A binder for this site has to solve two problems at once. The middle of the patch is greasy and uneven: an exposed tryptophan, with a proline, an alanine and several glycines around it. The rim is acidic, lined with aspartates and glutamates. A good partner needs nonpolar side chains that fit the middle and polar or positive ones that answer the rim, all from one small protein.

The target is an archaeal exosome protein, part of the machinery that degrades RNA, and the sequence shown may be only one domain of it. Each effect described below rests on how a structure prediction model scores the interface, so structures and outcomes alike are computed, not measured.

Target sequence: MTHQPFRGLVGLHRISWRATATALSNLDAIADGLAWLVGDPDEVELDRTASYHGPEVVLIDARTTNKKRALASLARLGEHNIQHLLASLEQRLDEQHVLHFRLELNALVDGEVVLAETSGTSTVKGQAKFEVYPGQPAADQIHDTIDIALNMAKEKGRDGA

The binder is a 63-residue minibinder, built mainly from helices.

Starting binder sequence: SQEVIRSFLEFHIDHLKNPTKKRGKDEMKPIAKKFYERKKKKFDSFSEENKRLFLELKELIKQ

Modelled complex:
Amino acid sequence: MTHQPFRGLVGLHRISWRATATALSNLDAIADGLAWLVGDPDEVELDRTASYHGPEVVLIDARTTNKKRALASLARLGEHNIQHLLASLEQRLDEQHVLHFRLELNALVDGEVVLAETSGTSTVKGQAKFEVYPGQPAADQIHDTIDIALNMAKEKGRDGA
Amino acid sequence: SQEVIRSFLEFHIDHLKNPTKKRGKDEMKPIAKKFYERKKKKFDSFSEENKRLFLELKELIKQ
């Protein structure tokens, strides 16, 4: 009973997923993948830009400030990826309590969630802003929130083949 | 992975059954159909649960 109350007090403020596309044939698949990540097709926005000397660039963005949906979105990364984020938390967390990471875009559209280690390939940029309250170190609270997402991912993954 | 594929299938099935405020059933069907066509060739590799969900998705697209 007693050791769980502080986990119920912390959470995500928001999460966002962003991709850039320059090939028109991939737009529907990318938008579909971002809709799935964020959990709501209504949250996907496309912004087309003209390039004077190059191909058209499309920015695809999906975000939510619904705390339950944001946490569920993070949990969609799956157990392995979340454990990786925890192991590299210090390198990925900024001064504003935003966790930064990237996914392999081609993997996502193919139904796999794979953390990308560099920006040298097509990626989806993920950003998760954590709620942090006074009275405990921010890193501990963020770790606890990510643990909740990890447990959500473990629960969903138990119903395999 | 089978868990991610299942989650995508469930996502599309849900939004065909419960369309959103901004995207009615007529708009959601083409989206789900494009997903169906992307995954159709991989059907034999699906778990039994995912095969059942895939066939359910196919029927919802027809409606």

In the starting model, the binder's helix 1 lies over the target's W36, using V4, S7, F8 and F11. The loop after it, including T20, K22 and R23, meets the target's P41 and D42. On helix 2, K34 and R38 form salt bridges with the target's D28 and D32, and K39 reaches D110. This design is the first incumbent, and each change is judged against the incumbent of the moment.

## Trial 1: R23Y

Replacing the loop arginine with tyrosine is predicted to be deleterious, so the starting design remains the incumbent. R23 packs on the target's P41 and its side chain hydrogen-bonds to the backbone of that same residue. Y23 keeps the packing but not the hydrogen bond. Losing that polar contact, along with arginine's positive charge near an acidic rim, may account for the drop.

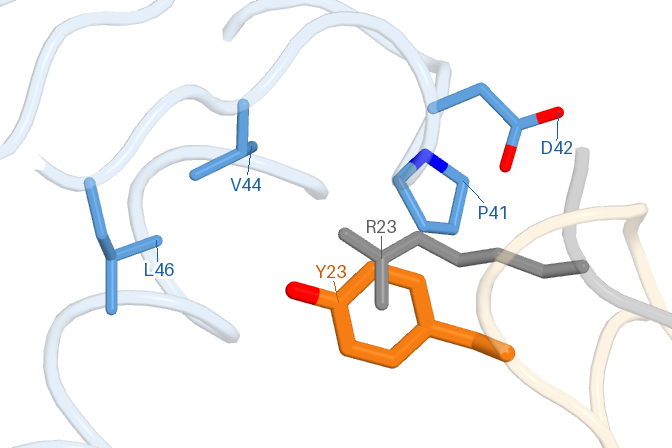
Close-up of R23Y, with the old side chain in gray, the new one in orange and the target's P41, D42, V44 and L46 in blue. These views use one predicted model apiece and draw its polar contacts as dashes; some don't hold up in repeat predictions, and the text doesn't count them.

## Trial 2: H15N

This change, on helix 1, is predicted to be strongly deleterious, and the incumbent stays. H15 packs on the target's P41. With N15, the model no longer settles on a reliable placement for the binder, so there are no new contacts to read. Asparagine is polar like histidine but has no ring, and it probably offers P41 a poorer surface.

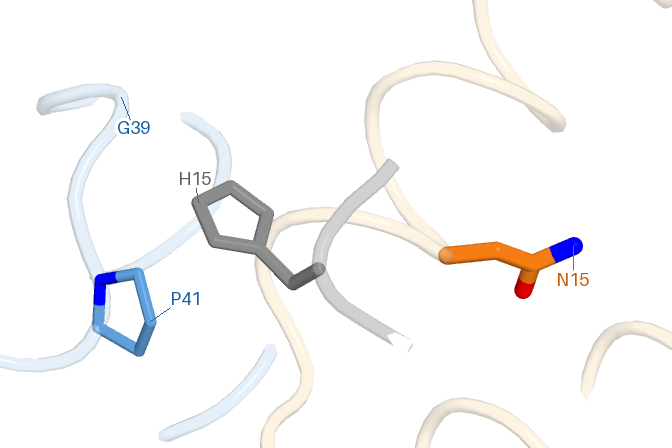
Close-up of H15N, laid onto the earlier design's pose, with the target's G39 and P41.

## Trial 3: F35L

Trimming this helix 2 phenylalanine to leucine is predicted to be strongly deleterious; the incumbent is unchanged. The interface offers little explanation, because F35 makes only marginal contact with the target's D32. Even so, the variant's binding pose becomes uncertain. F35 may matter more to the binder's own fold than to the target, but the contacts cannot show that.

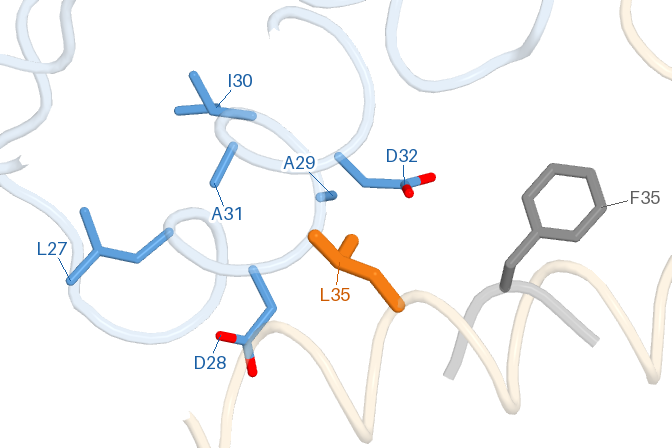
Close-up of F35L, laid onto the earlier design's pose, with the target's L27, D28, A29, I30, A31 and D32.

## Trial 4: T20K

Putting lysine at this loop position is predicted to be strongly deleterious, and the incumbent holds its place. T20 packs on the target's P41 and D42 and hydrogen-bonds to D42. A lysine beside an aspartate looks sensible on charge alone, yet the model finds no dependable pose for K20. Threonine is much shorter, so the longer side chain may simply not fit here.

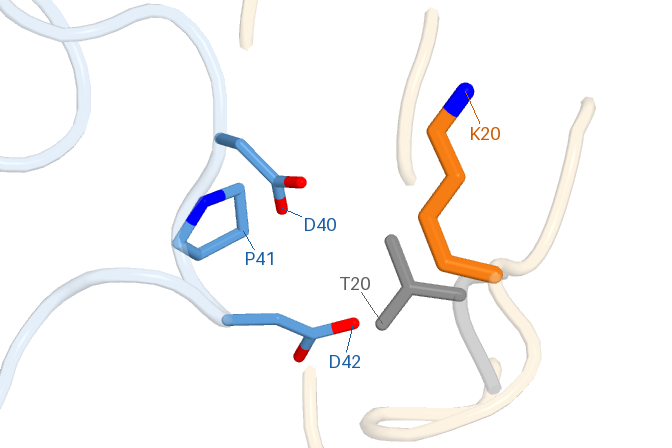
Close-up of T20K, with the target's D40, P41 and D42.

## Trial 5: F11I

Exchanging this phenylalanine for isoleucine is predicted to be strongly deleterious, so nothing is carried forward. F11 sits on helix 1 and covers a broad stretch of the target: A35, W36, G39 and P41. Isoleucine is also nonpolar, but the modelled complex loses its confident arrangement. Greasiness alone does not seem to be enough; the size and flat ring of phenylalanine probably matter too.

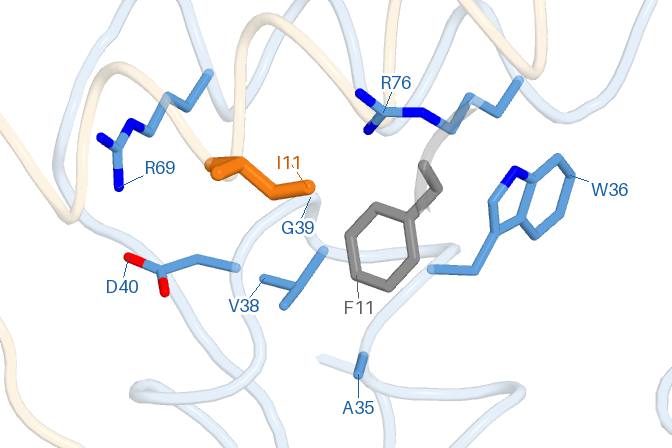
Close-up of F11I, laid onto the earlier design's pose, with the target's A35, W36, V38, G39, D40, R69 and R76.

## Trial 6: V4Y

Enlarging this valine to tyrosine is predicted to be strongly deleterious, and the incumbent survives. V4, near the start of helix 1, packs on the target's W36, G111 and V113. Y4 leaves the model without a trustworthy pose. Tyrosine is far bulkier than valine, so crowding is a reasonable guess.

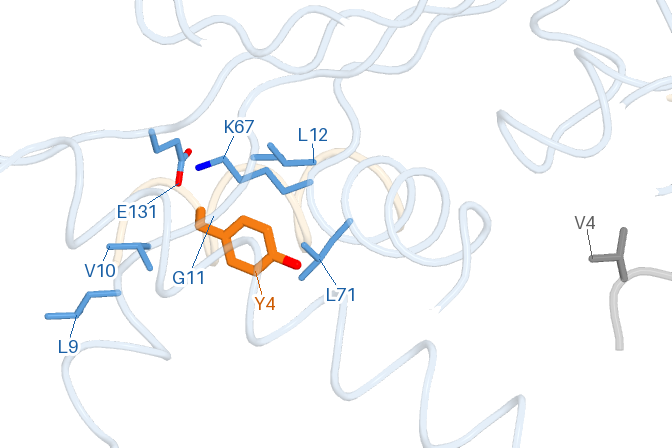
Close-up of V4Y, laid onto the earlier design's pose, with the target's L9, V10, G11, L12, K67, L71 and E131.

## Trial 7: M28F

Swapping methionine for phenylalanine at the start of helix 2 is predicted to be neutral, so the change is not carried forward. M28 packs on the target's P41, and F28 does the same. Elsewhere, the binder's H12 now also packs on D32. Both side chains are large and nonpolar, which fits the lack of any real difference.

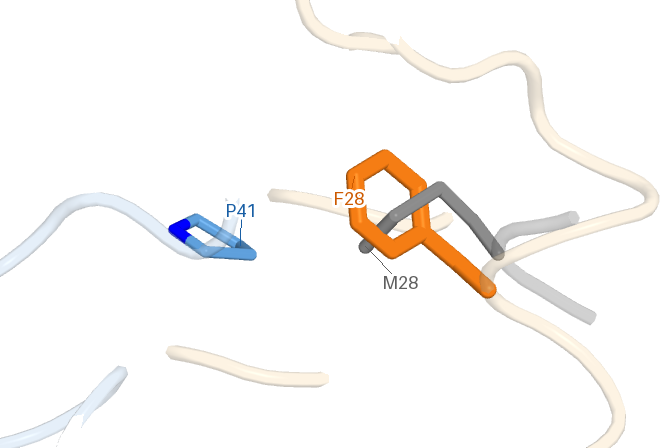
Close-up of M28F, with the target's P41.

## Trial 8: F11K

Lysine in place of F11 is predicted to be strongly deleterious, and the incumbent is kept. The phenylalanine's contacts with the target's A35, W36, G39 and P41 are the ones at stake, and no confident placement replaces them. A charged side chain is likely to be a poor substitute for a ring on this largely nonpolar surface.

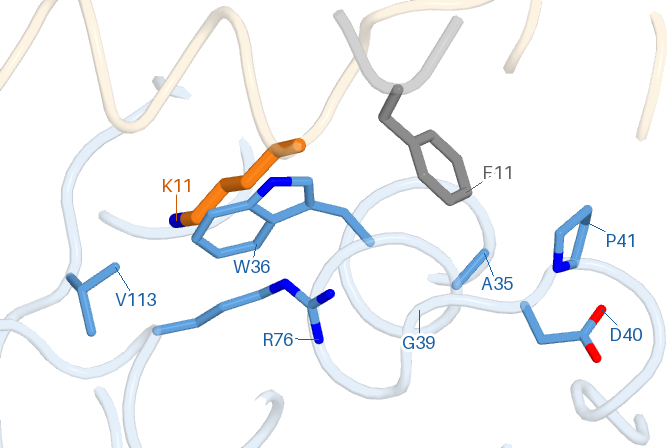
Close-up of F11K, laid onto the earlier design's pose, with the target's A35, W36, G39, D40, P41, R76 and V113.

## Trial 9: M28W

Tryptophan at position 28 is predicted to be strongly deleterious; the incumbent still stands. The listed contact does not explain this, since W28 packs on the target's P41 just as M28 does. Phenylalanine is tolerated here, so an aromatic ring is not itself the problem. The extra bulk of tryptophan is a possible cause.

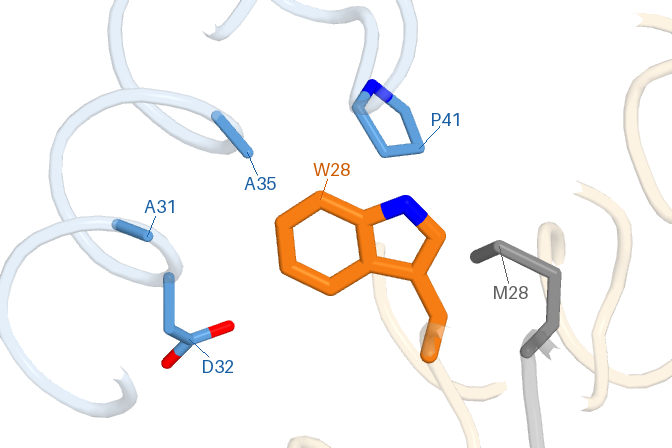
Close-up of M28W, with the target's A31, D32, A35 and P41.

## Trial 10: F8R

Arginine in place of this helix 1 phenylalanine is predicted to be strongly deleterious, and the incumbent does not change. F8 packs on the target's G33, W36 and G111. R8 swaps a nonpolar ring for a positive charge, and the model loses confidence in how the binder sits. The middle of the patch probably favors a nonpolar side chain here, despite the acids nearby.

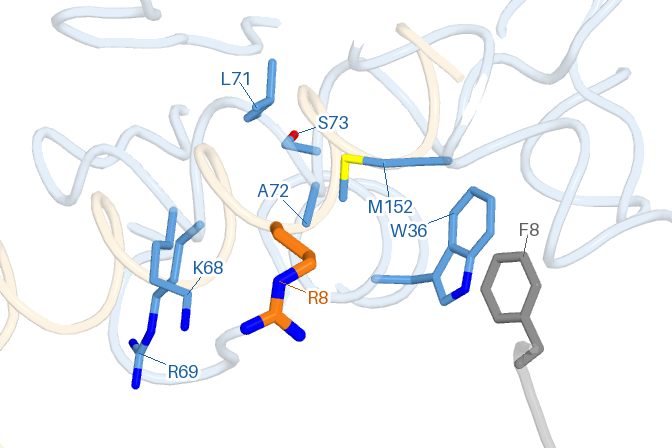
Close-up of F8R, laid onto the earlier design's pose, with the target's W36, K68, R69, L71, A72, S73 and M152.

## Trial 11: K39F

Replacing this helix 2 lysine with phenylalanine is predicted to be strongly beneficial, and the variant becomes the new incumbent. K39's side chain hydrogen-bonds to the backbone of the target's D110. F39 gives that up and packs on D110 and G111 instead. Meanwhile, the side chain of the binder's K42 now hydrogen-bonds to the D110 backbone, R23 forms a salt bridge with D42, and R6 packs on G160. The gain may come from adding nonpolar contact while a neighboring lysine still serves D110.

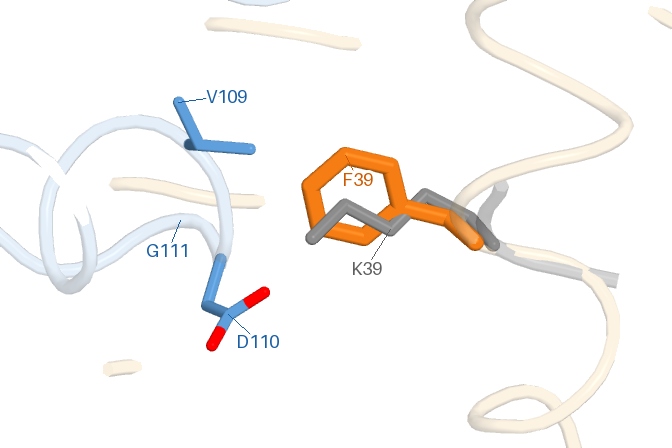
Close-up of K39F, with the target's V109, D110 and G111.

## Trial 12: V4A

Shortening V4 to alanine is predicted to be neutral, so the incumbent with F39 stays. V4 packs on the target's W36, G111 and V113, while A4 keeps only W36. The binder's F8 gains packing on D32, which may offset part of the loss. Beside the result for V4Y, this suggests that position 4 accepts a smaller side chain more readily than a much larger one.

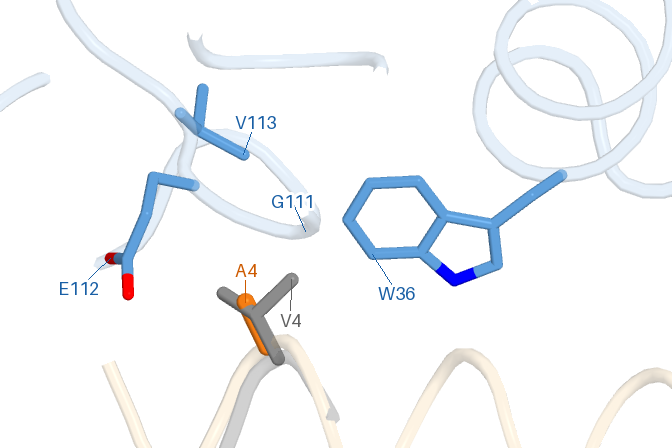
Close-up of V4A, with the target's W36, G111, E112 and V113.

## Trial 13: F39N

Turning the new phenylalanine into asparagine is predicted to be strongly deleterious, and F39 remains in the incumbent. F39 packs on the target's D110 and G111; N39 only grazes D110. The side chain of the binder's R38 also loses its hydrogen bond to the backbone of V109. Asparagine is smaller and polar, so it probably cannot replace the nonpolar contact.

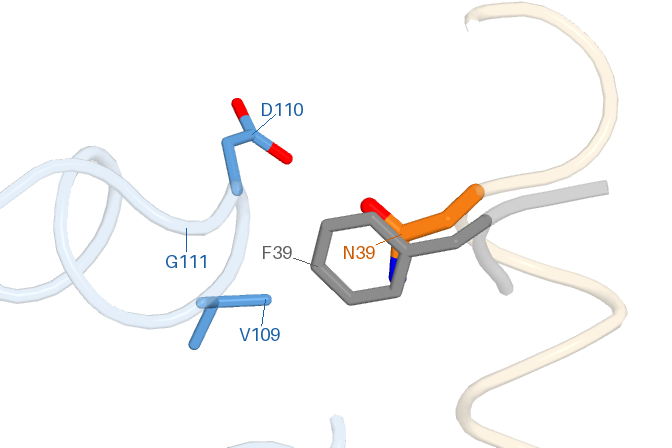
Close-up of F39N, with the target's V109, D110 and G111.

## Trial 14: S7F

Phenylalanine at position 7 is predicted to be deleterious, and the incumbent is retained. S7 packs on the target's W36 and hydrogen-bonds to it. F7 gives up the hydrogen bond but packs more widely, on A35, W36 and P41. The whole pose shifts: E3, F8 and I31 gain contacts, while V4 loses V113 and R6 loses both K156 and G160. The larger side chain may be displacing a helix that serine lets sit close.

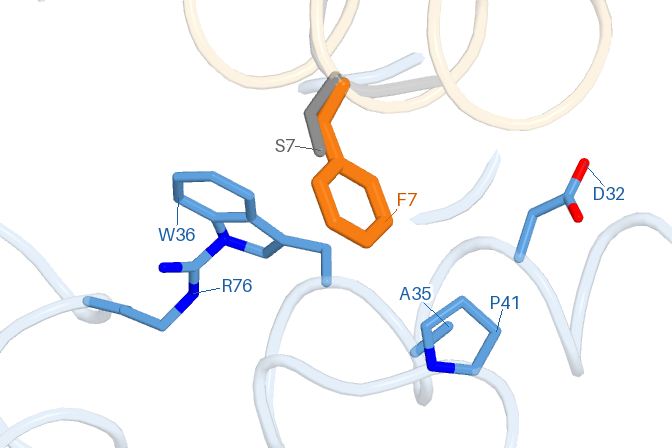
Close-up of S7F, with the old binder laid onto the new pose and the target's D32, A35, W36, P41 and R76.

## Trial 15: R23Y

The change from the first trial, now made alongside F39, is predicted to be beneficial, and the variant becomes the incumbent. Here R23 starts from a salt bridge with the target's D42, and Y23 packs on P41 and D42 instead. K21 gains a backbone hydrogen bond to D42, the side chain of K22 hydrogen-bonds to D42's backbone, and H12 packs on D32. In exchange, M28 loses P41 and R38 loses its hydrogen bond to V109. The added loop contacts may outweigh the lost charge. Why the same change fares differently in the two backgrounds is not settled by the contacts.

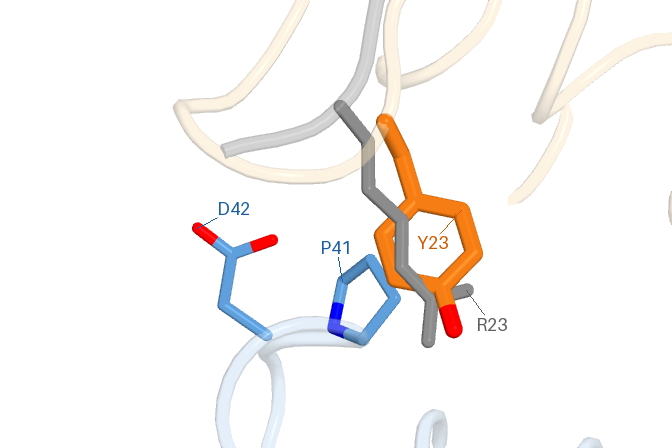
Close-up of R23Y in the F39 background, with the target's P41 and D42.

## Trial 16: K22F

Replacing this loop lysine with phenylalanine is predicted to be strongly deleterious, so the incumbent keeps K22. That lysine does a lot: its backbone and side chain both hydrogen-bond to the target's D42, it packs on the same residue, and it forms a salt bridge with E45. F22 holds no steady contact with the target. M28 regains P41 and I31 packs on D32, but these do not make up for the loss. An uncharged ring cannot pair with E45, which is a likely part of the reason.

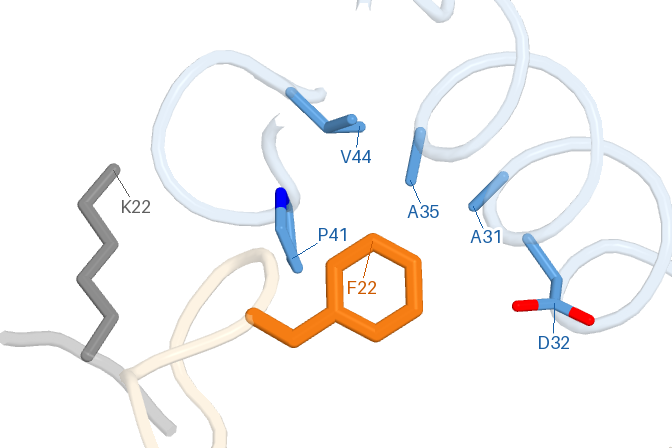
Close-up of K22F, with the old binder laid onto the new pose and the target's A31, D32, A35, P41 and V44.

## The final design

The best design overall is the incumbent from trial 15. It differs from the start by two changes, K39F and R23Y, and is predicted to be far better than the starting design.

Final binder sequence: SQEVIRSFLEFHIDHLKNPTKKYGKDEMKPIAKKFYERFKKKFDSFSEENKRLFLELKELIKQ

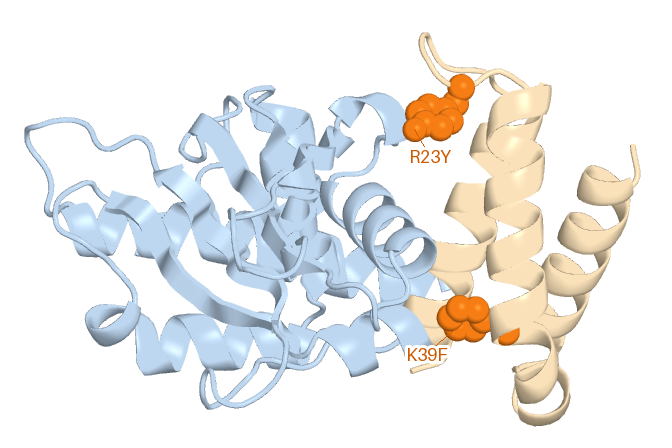
The whole final complex, with the target in pale blue, the binder in pale orange and the side chains that differ from the start, F39 and Y23, as orange spheres.

## What this target wants from a binder

Around the target's W36, the predictions favor a closely fitted, mostly nonpolar helix. Position 11 wants phenylalanine: neither isoleucine nor lysine keeps a confident pose. Position 8 also favors phenylalanine over arginine. Position 4 does well with something small, valine or alanine, and tyrosine is best avoided. At position 7, serine is preferred to phenylalanine, so more greasy surface is not always better.

Near D110 and G111, position 39 favors phenylalanine over both lysine and asparagine. This is the clearest gain, and it shows that a residue beside an acid need not be charged, at least when a lysine such as K42 is close by.

Around P41 and D42, the needs are more specific. Keep H15 rather than asparagine, T20 rather than lysine, and K22 rather than phenylalanine. Position 28 takes methionine or phenylalanine but not tryptophan. Tyrosine at position 23 is favored only once F39 is present, so that lesson depends on its background.

K34 and R38 pair with the acids D28 and D32 in the final model. Keeping those positive charges is sensible chemistry, although neither position is tested here. F35 is a reminder to be careful with residues that scarcely meet the target, since changing one can still cost the whole predicted pose.